Side-chain edits in a nanobody against a Bacillus cereus thermonuclease family protein

Target: MDGDTIIVDNKGQEKKVRMLLLDTPESVKPNEAPMPYRKEASHYTKQLLEGKTVELVYDKGQKQDHYQRDLAYVFLNRKCVESEILREGLGVVRYVKEPNTTLYEDFKQAQEEEKKEKKGVWSKNGYVTQKGKETSYN

Starting nanobody: EVQLQASGGGLVQAGGSLRLSCAASRSLSSFMTVGWYRQAPGKQRELVASIINGISASYPDSVKGRFAISRDNAENTVYLQMNSLKPEDTAVYYCNTIDSNSQEFWGQGTQVTVSS

Here is the predicted structure of the unmutated complex.
């Protein structure tokens, strides 16, 4: 499990879910140093969701990626998990591809608020770059 | 400070309809999730309608096909249309909103009583 990818049990069937519009620092390639905040993001998502029942909410577009992960928003007790990860500074708004963009404005607002507070990834000078609707790690 | 004002409850015969309203003191567009709960005497509060901003509404099986949630951003009001009412729908109905910071806000309840 990464900070933006989870495994859920749906009626006895495991599903891999990639959270829409979110990119958390990830596991490194074999020859590269770990991305800053990777462990914090993975730990936060695990701590928040392990053992819990979540609701998967699909948008208007593609429902699975090429790795057969479901592409969905994740809600816990009617609260949006992506929004909470963004507010902790443990992820950025990324992979903004129509039509799977319904919650983009909500997530952008959450990201901009924690950016002002310089939380998590935003506290590291030069780590995060915004270009248009996309945000990425350097 | 968010104020939610629920209204539209009352007494209605079985098979009838009611429309509940929940007026918000803050723009509804600032809330990611809005919904309605109900609580009958001696029972736990249960969700009966939920809508996520820009996505379709969801309902438990007990009310699906009979209840419809909607929102009017221009009036800052959330509605619950209740059709084909049954005596077991008798409860106090509460509206609820959740913002992007996962903060919950609750309205005061409005009583719905369905007579047989």
């Amino acid at each position: 499990m990464d900070g933006d990818t989870i495994i859920v049990d749906n009626k006895g069937q495991e599903k891999k879910v990639r959270m829409l519009l979110l990119d958390t620092p990830e596991s490194v390639k074999p020859n590269e140093a770990p991305m800053p905040y990777r462990k914090e993001a993975s730990h936060y998502t695990k701590q928040l969701l392990e053992g819990k029942t979540v609701e998967l909410v699909y948008d208007k577009g593609q429902k699975q990626d090429h790795y057969q992960r479901d592409l969905a928003y994740v809600f816990l007790n009617r609260k949006c998990v992506e929004s909470e990860i963004l507010r902790e500074g443990l992820g950025v708004v990324r992979y903004v591809k129509e039509p799977n963009t319904t919650l983009y404005e909500d997530f952008k607002q959450a990201q901009e608020e924690e950016k002002k507070e310089k939380k998590g990834v935003w506290s590291k000078n030069g780590y995060v770059t915004q270009k248009g609707k996309e945000t990425s790690y350097n | 400070e968010v104020q939610l004002q629920a209204s539209g409850g009352g007494l209605v015969q079985a098979g009838g309809s009611l429309r509940l309203s929940c007026a918000a003191s803050r723009s509804l567009s600032s809330f990611m999730t809005v919904g309605w709960y109900r609580q009958a005497p001696g029972k736990q509060r249960e969700l009966v309608a939920s809508i996520i901003n820009g996505i379709s509404a969801s309902y438990p099986d007990s009310v699906k096909g009979r209840f419809a949630i909607s929102r009017d951003n221009a009036e800052n009001t959330v509605y619950l249309q209740m059709n084909s009412l049954k005596p077991e729908d008798t409860a106090v109905y509460y509206c609820n909103t959740i913002d992007s910071n996962s903060q919950e806000f609750w309205g005061q309840g409005t009583q719905v009583t369905v007579s047989s």

Numbering runs sequentially along each chain, with no antibody scheme. The structures and binding effects are all computed predictions and may be mistaken.

The site spanned target strands (Val57, Tyr73, Phe75), loops (Arg78 to Cys80, Thr102, Leu103) and helices (Glu84, Arg87, Asp106, Phe107). Target Arg78 was surrounded by nanobody CDR and framework residues, including Thr33, Tyr37, Ser50, Asn96 and Ile98. Nanobody Met32 lay against target Phe75, Cys80, Asp106 and Phe107. Each mutant was compared with the template, meaning the best design so far.

1. I52T appeared detrimental to predicted binding. In CDR2, Ile52 had rested against target Val57 and Phe75. Threonine kept Phe75 and, along with nanobody Asn53, picked up target Leu103, but lost Val57. A smaller, more polar side chain probably covered this greasy patch less well.

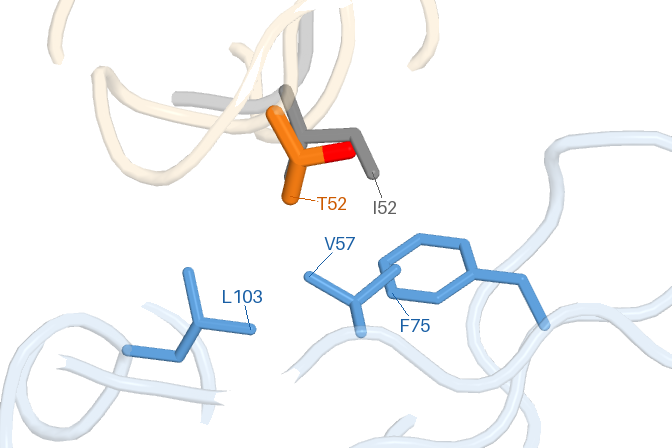
I52T, with the old side chain in gray, the new one in orange, and target Val57, Phe75 and Leu103 in blue. Dashes in these pictures mark polar contacts in a single prediction; the discussion ignores those that don't recur across predictions.

2. T33L+G35W was predicted to destabilize the complex severely. In CDR1, Thr33 had leaned on target Arg78 and hydrogen bonded to its backbone, while Gly35 only grazed it. The mutant had no reliable binding pose. Losing the hydroxyl or crowding the arginine could each have been responsible.

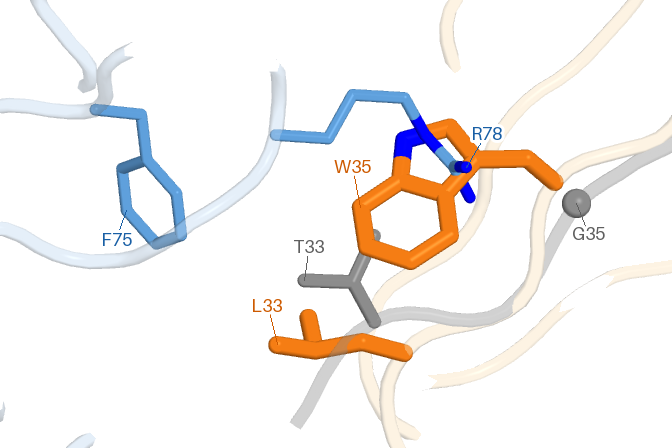
T33L+G35W laid onto the template's pose, with target Phe75 and Arg78.

3. The T33I variant showed greatly reduced predicted binding and could not be placed reliably on the target. Isoleucine keeps threonine's branching but has an ethyl group in place of the hydroxyl. That suggested the spot beside target Arg78 needed a hydrogen bonding group, had little spare room, or both.

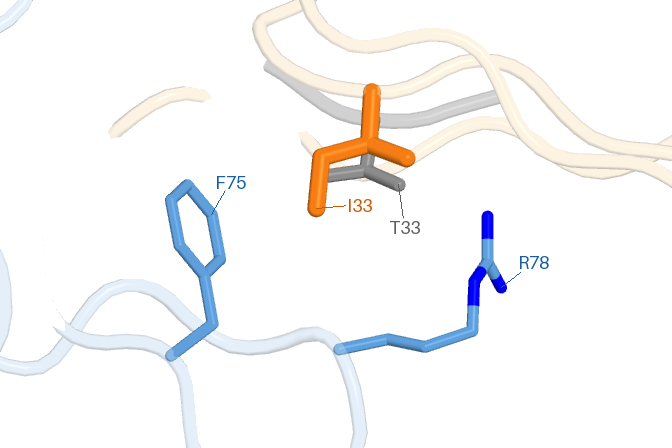
T33I beside target Phe75 and Arg78.

4. G54L appeared inconsequential for predicted binding. This CDR2 glycine had only brushed target Lys60 and Thr102, and leucine found no lasting partner. Nanobody Asn53 gained contact with target Leu103, while Ile52 lost target Val57. The added bulk apparently had nothing to grip.

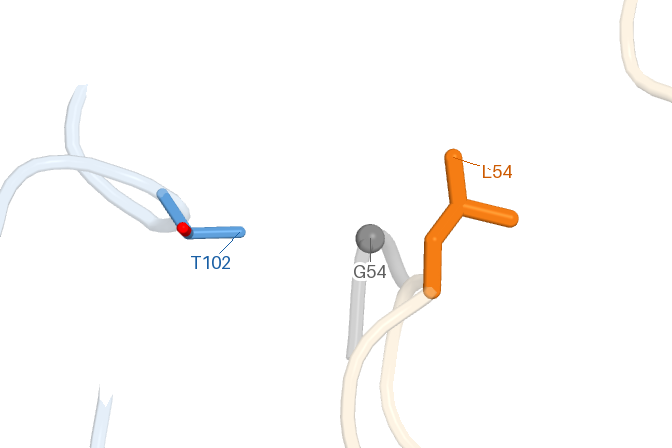
G54L near target Thr102.

5. N96E left the modelled complex about as stable as before. In CDR3, the hydrogen bond from Asn96 to target Arg78 became a salt bridge, but nanobody Glu104 lost its own salt bridge to target Lys79. The two changes may have cancelled, and the template kept Asn96.

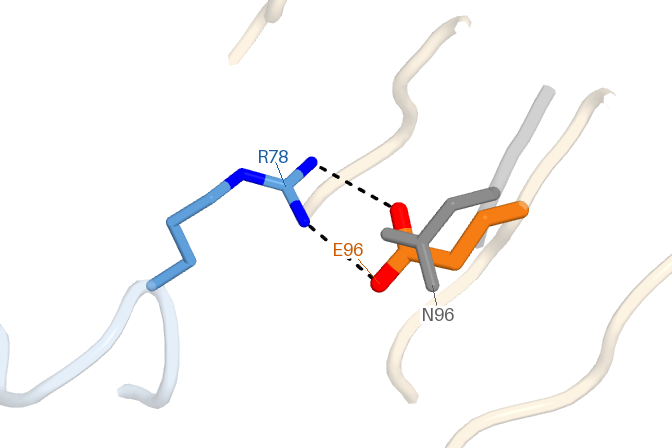
N96E beside target Arg78.

6. The T33D+S50G variant showed much weaker predicted binding. Thr33 and CDR2's Ser50 had both hydrogen bonded to target Arg78, and no dependable pose remained without them. An acid near an arginine looks attractive, but aspartate normally cannot donate a hydrogen bond as threonine can. Its effect could not be separated from the loss of serine.

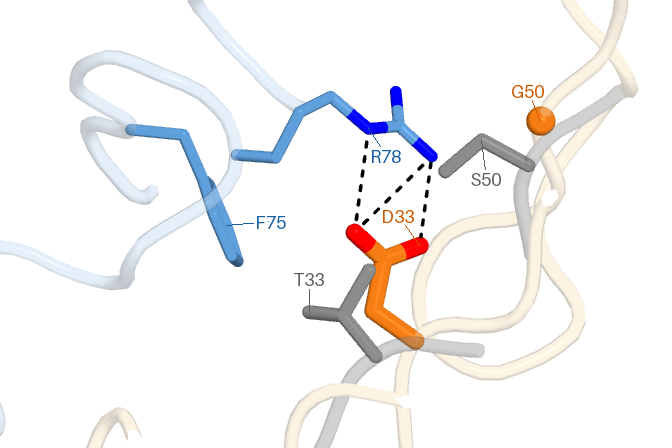
T33D+S50G with target Phe75 and Arg78.

7. T33S appeared to make little difference to predicted binding. Serine hydrogen bonded to target Arg78, though threonine's backbone bond and snug contact were gone. Nanobody Ser50 lost its bond to that arginine, and Ser100 gained contact with target Asp106. Set against T33I, this suggested that a small polar group mattered more than the methyl. Thr33 stayed.

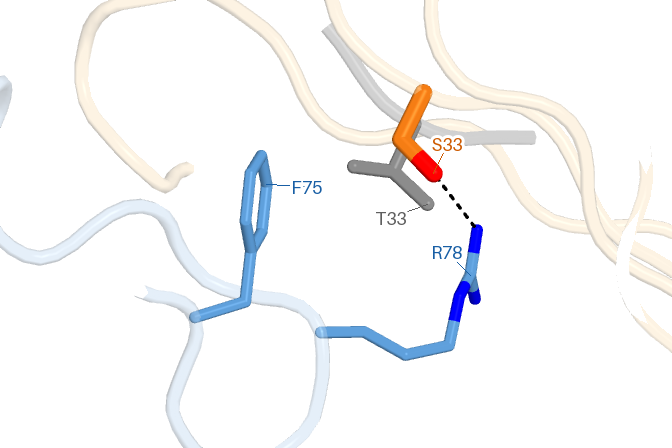
T33S next to target Phe75 and Arg78.

8. T33D+I52D strongly destabilized the predicted complex, leaving no trustworthy pose. It removed the hydroxyl beside target Arg78 and put a charge where isoleucine had covered target Val57 and Phe75. Burying a carboxylate against nonpolar groups is usually costly, though either edit could have done the damage.

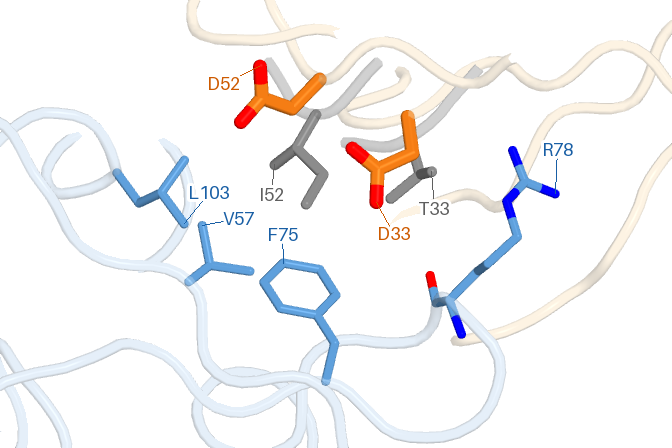
T33D+I52D laid onto the template's pose, with target Val57, Phe75, Arg78 and Leu103.

9. The I52L variant showed reduced predicted binding, and its placement was uncertain. Leucine matches isoleucine in size and greasiness but branches one carbon farther out. The fit against target Val57 and Phe75 therefore seemed to depend on shape too.

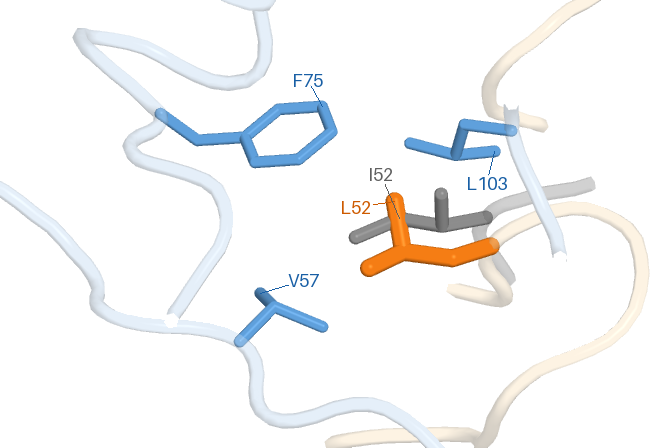
I52L with target Val57, Phe75 and Leu103.

10. I98Q appeared highly detrimental to predicted binding. CDR3's Ile98 had lain against target Arg78 and Lys79, and glutamine gave no convincing pose. Both target residues have long hydrocarbon stems beneath their charged tips, which probably suited a nonpolar neighbor better than a flexible amide.

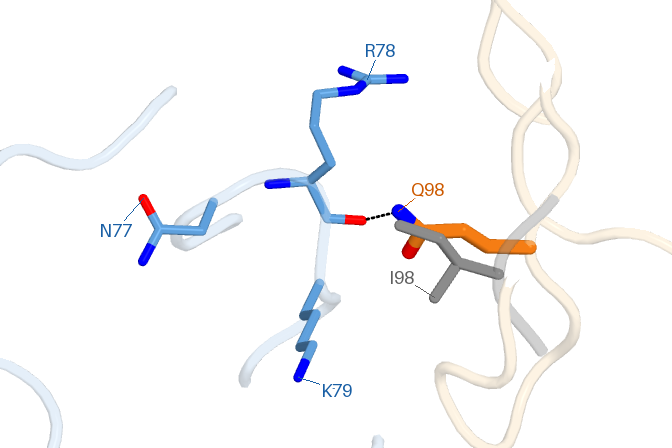
I98Q beside target Asn77, Arg78 and Lys79.

11. T33N+N101L stabilized the modelled complex and became the template. Asn33 kept threonine's contacts with target Arg78 and added another hydrogen bond to it. In CDR3, Asn101 had touched and hydrogen bonded to target Arg87. Leu101 bonded to it through its own backbone and spread onto target Ala110 and Glu113. Nanobody Ser100 also reached target Asp106, while Ser50 lost its bond to target Arg78 and Glu104 let go of target Lys79. Better polar pairing and wider helix coverage could both have helped, but neither edit was tested alone.

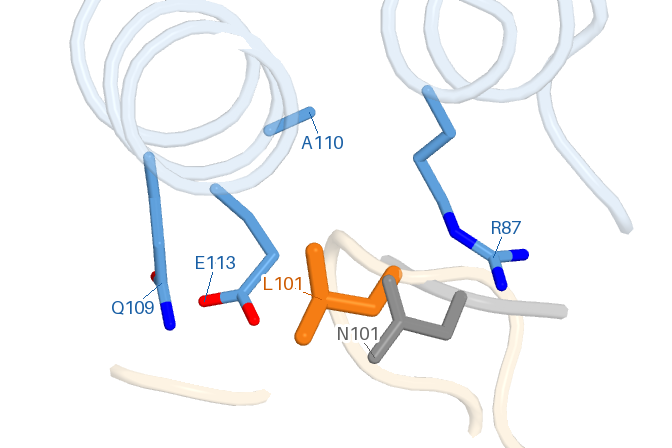
N101L against target Arg87, Gln109, Ala110 and Glu113.

12. The M32F+N33M variant showed far poorer predicted binding, with no settled pose. Flexible Met32 in CDR1 had fitted among target Phe75, Cys80, Asp106 and Phe107, where a rigid ring might clash. Methionine at 33 also gave up asparagine's hydrogen bonds to target Arg78, so the blame could not be assigned.

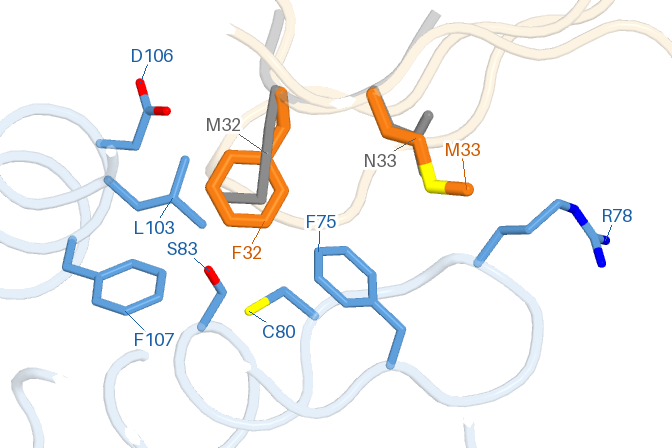
M32F+N33M amid target Phe75, Arg78, Cys80, Leu103, Asp106 and Phe107.

13. I55F appeared beneficial to predicted binding and was carried forward. In the template, CDR2's Ile55 touched target Val57, Tyr73 and Thr102. Phenylalanine kept these and added target Asp59 and Leu103, although nanobody Ser102 slipped off target Lys79. The broad ring probably filled this largely nonpolar surface more completely.

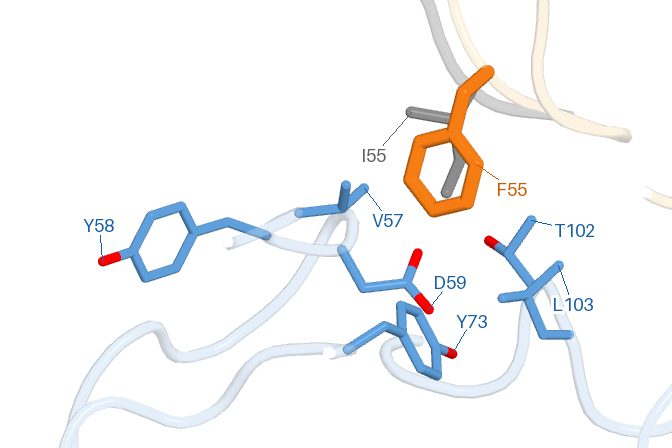
I55F with target Val57, Asp59, Tyr73, Thr102 and Leu103.

14. F55S+N96Q was predicted to destabilize the complex heavily, and no credible pose emerged. Serine removed the ring spanning target Val57, Tyr73 and Leu103, while glutamine lengthened the amide that had bonded to target Arg78. Since similarly sized glutamate had been tolerated at 96, the missing ring was the likelier, though unproven, cause.

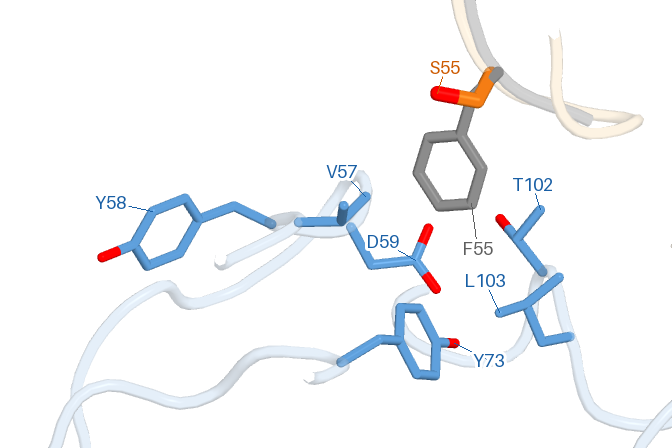
F55S laid onto the template's pose, with target Val57, Asp59, Tyr73, Thr102 and Leu103.

15. The I52A variant showed sharply reduced predicted binding. Ile52 had still been resting on target Phe75, whereas alanine made no steady contact, and nanobody Met32 lost Phe75 too. New contacts from nanobody Ser50 to target Arg78, and a restored salt bridge from Glu104 to target Lys79, did not compensate. Isoleucine may have been supporting the wider hydrophobic cluster.

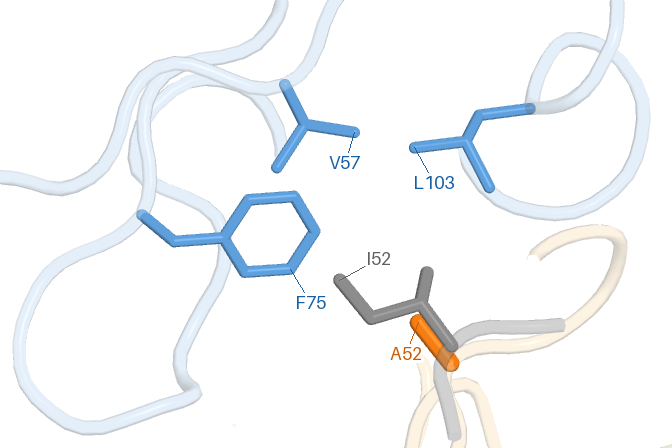
I52A near target Val57, Phe75 and Leu103.

16. N53K+S102I appeared beneficial to predicted binding and became the template. In CDR2, lysine turned Asn53's hydrogen bond with target Asp106 into a salt bridge. In CDR3, isoleucine gave up Ser102's hydrogen bond to target Glu84 but lay across Lys79, Ser83 and Glu84. Nanobody Met32 gained target Leu103, Leu101 settled against target Arg87, and Ser100 moved its hydrogen bond from target Gln109 to Asp106. Charge pairing, extra nonpolar contact or both could explain the gain.

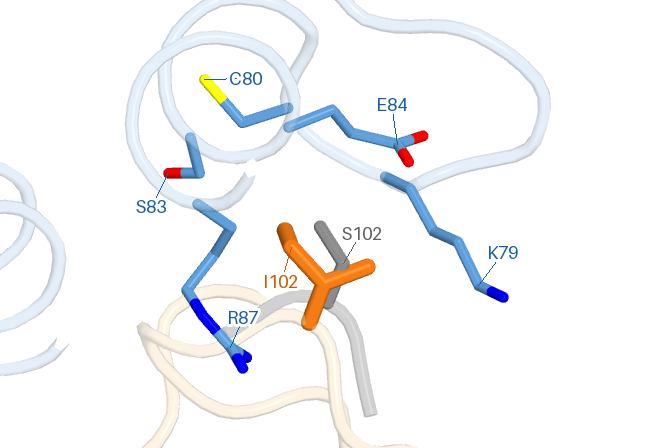
S102I against target Lys79, Cys80, Ser83, Glu84 and Arg87.

17. S58T+S100A left the modelled complex essentially unchanged, and neither edit was kept. CDR2's Ser58 had no steady partner, and threonine only skimmed target Glu55. In CDR3, Ala100 still touched target Asp106 without serine's hydrogen bond, suggesting that bond contributed little.

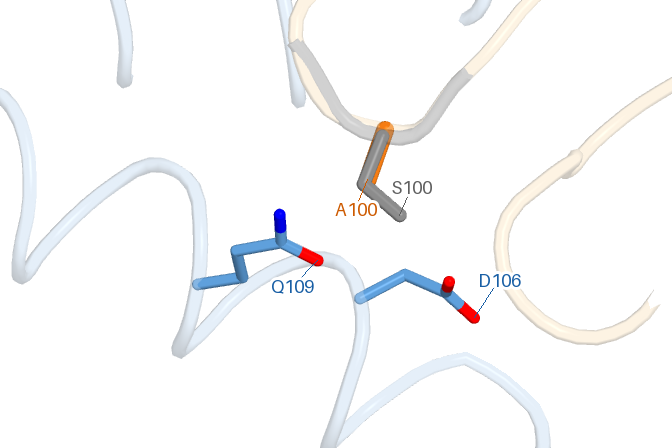
S100A beside target Asp106 and Gln109.

The best design overall was mutant 16, carrying T33N+N53K+I55F+N101L+S102I. It had a confidently modelled interface and far better predicted binding than the start.

Final nanobody: EVQLQASGGGLVQAGGSLRLSCAASRSLSSFMNVGWYRQAPGKQRELVASIIKGFSASYPDSVKGRFAISRDNAENTVYLQMNSLKPEDTAVYYCNTIDSLIQEFWGQGTQVTVSS

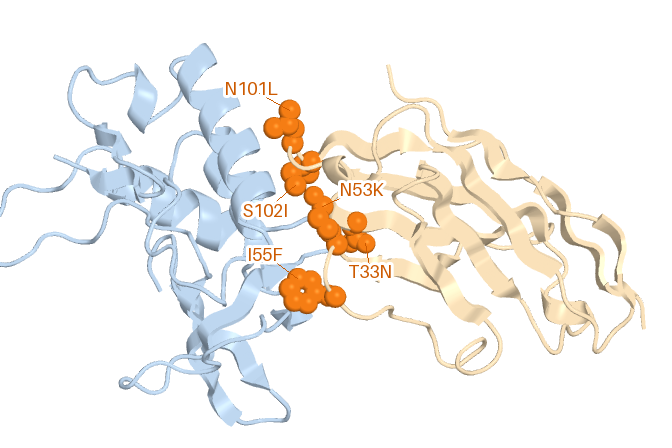
The final complex, with the target in pale blue, the nanobody in pale orange and the changed side chains as orange spheres.

The predictions favored a binder that surrounded target Arg78 with both polar and nonpolar partners. That meant a compact hydrogen bonding residue at nanobody position 33 (Asn, Thr or Ser), Asn or Glu at 96, and isoleucine at 98, with framework Tyr37 and Leu47 alongside. The target's hydrophobic patch around Val57, Tyr73, Phe75 and Leu103 was best served by nanobody Ile52 and Phe55, together with Met32, which was never changed alone.

Along the target's helices, the favored design had Lys53 facing Asp106, and nonpolar Leu101 and Ile102 covering the surface around Glu84, Arg87 and Ala110, though each arrived with a second edit. The edits tried at nanobody positions 54, 58 and 100 mattered little. The predictions argued against larger nonpolar residues at 33, a polar replacement at 98, and shrinking or reshaping Ile52. Aspartate at 33 and serine at 55 also looked risky, but were seen only in pairs.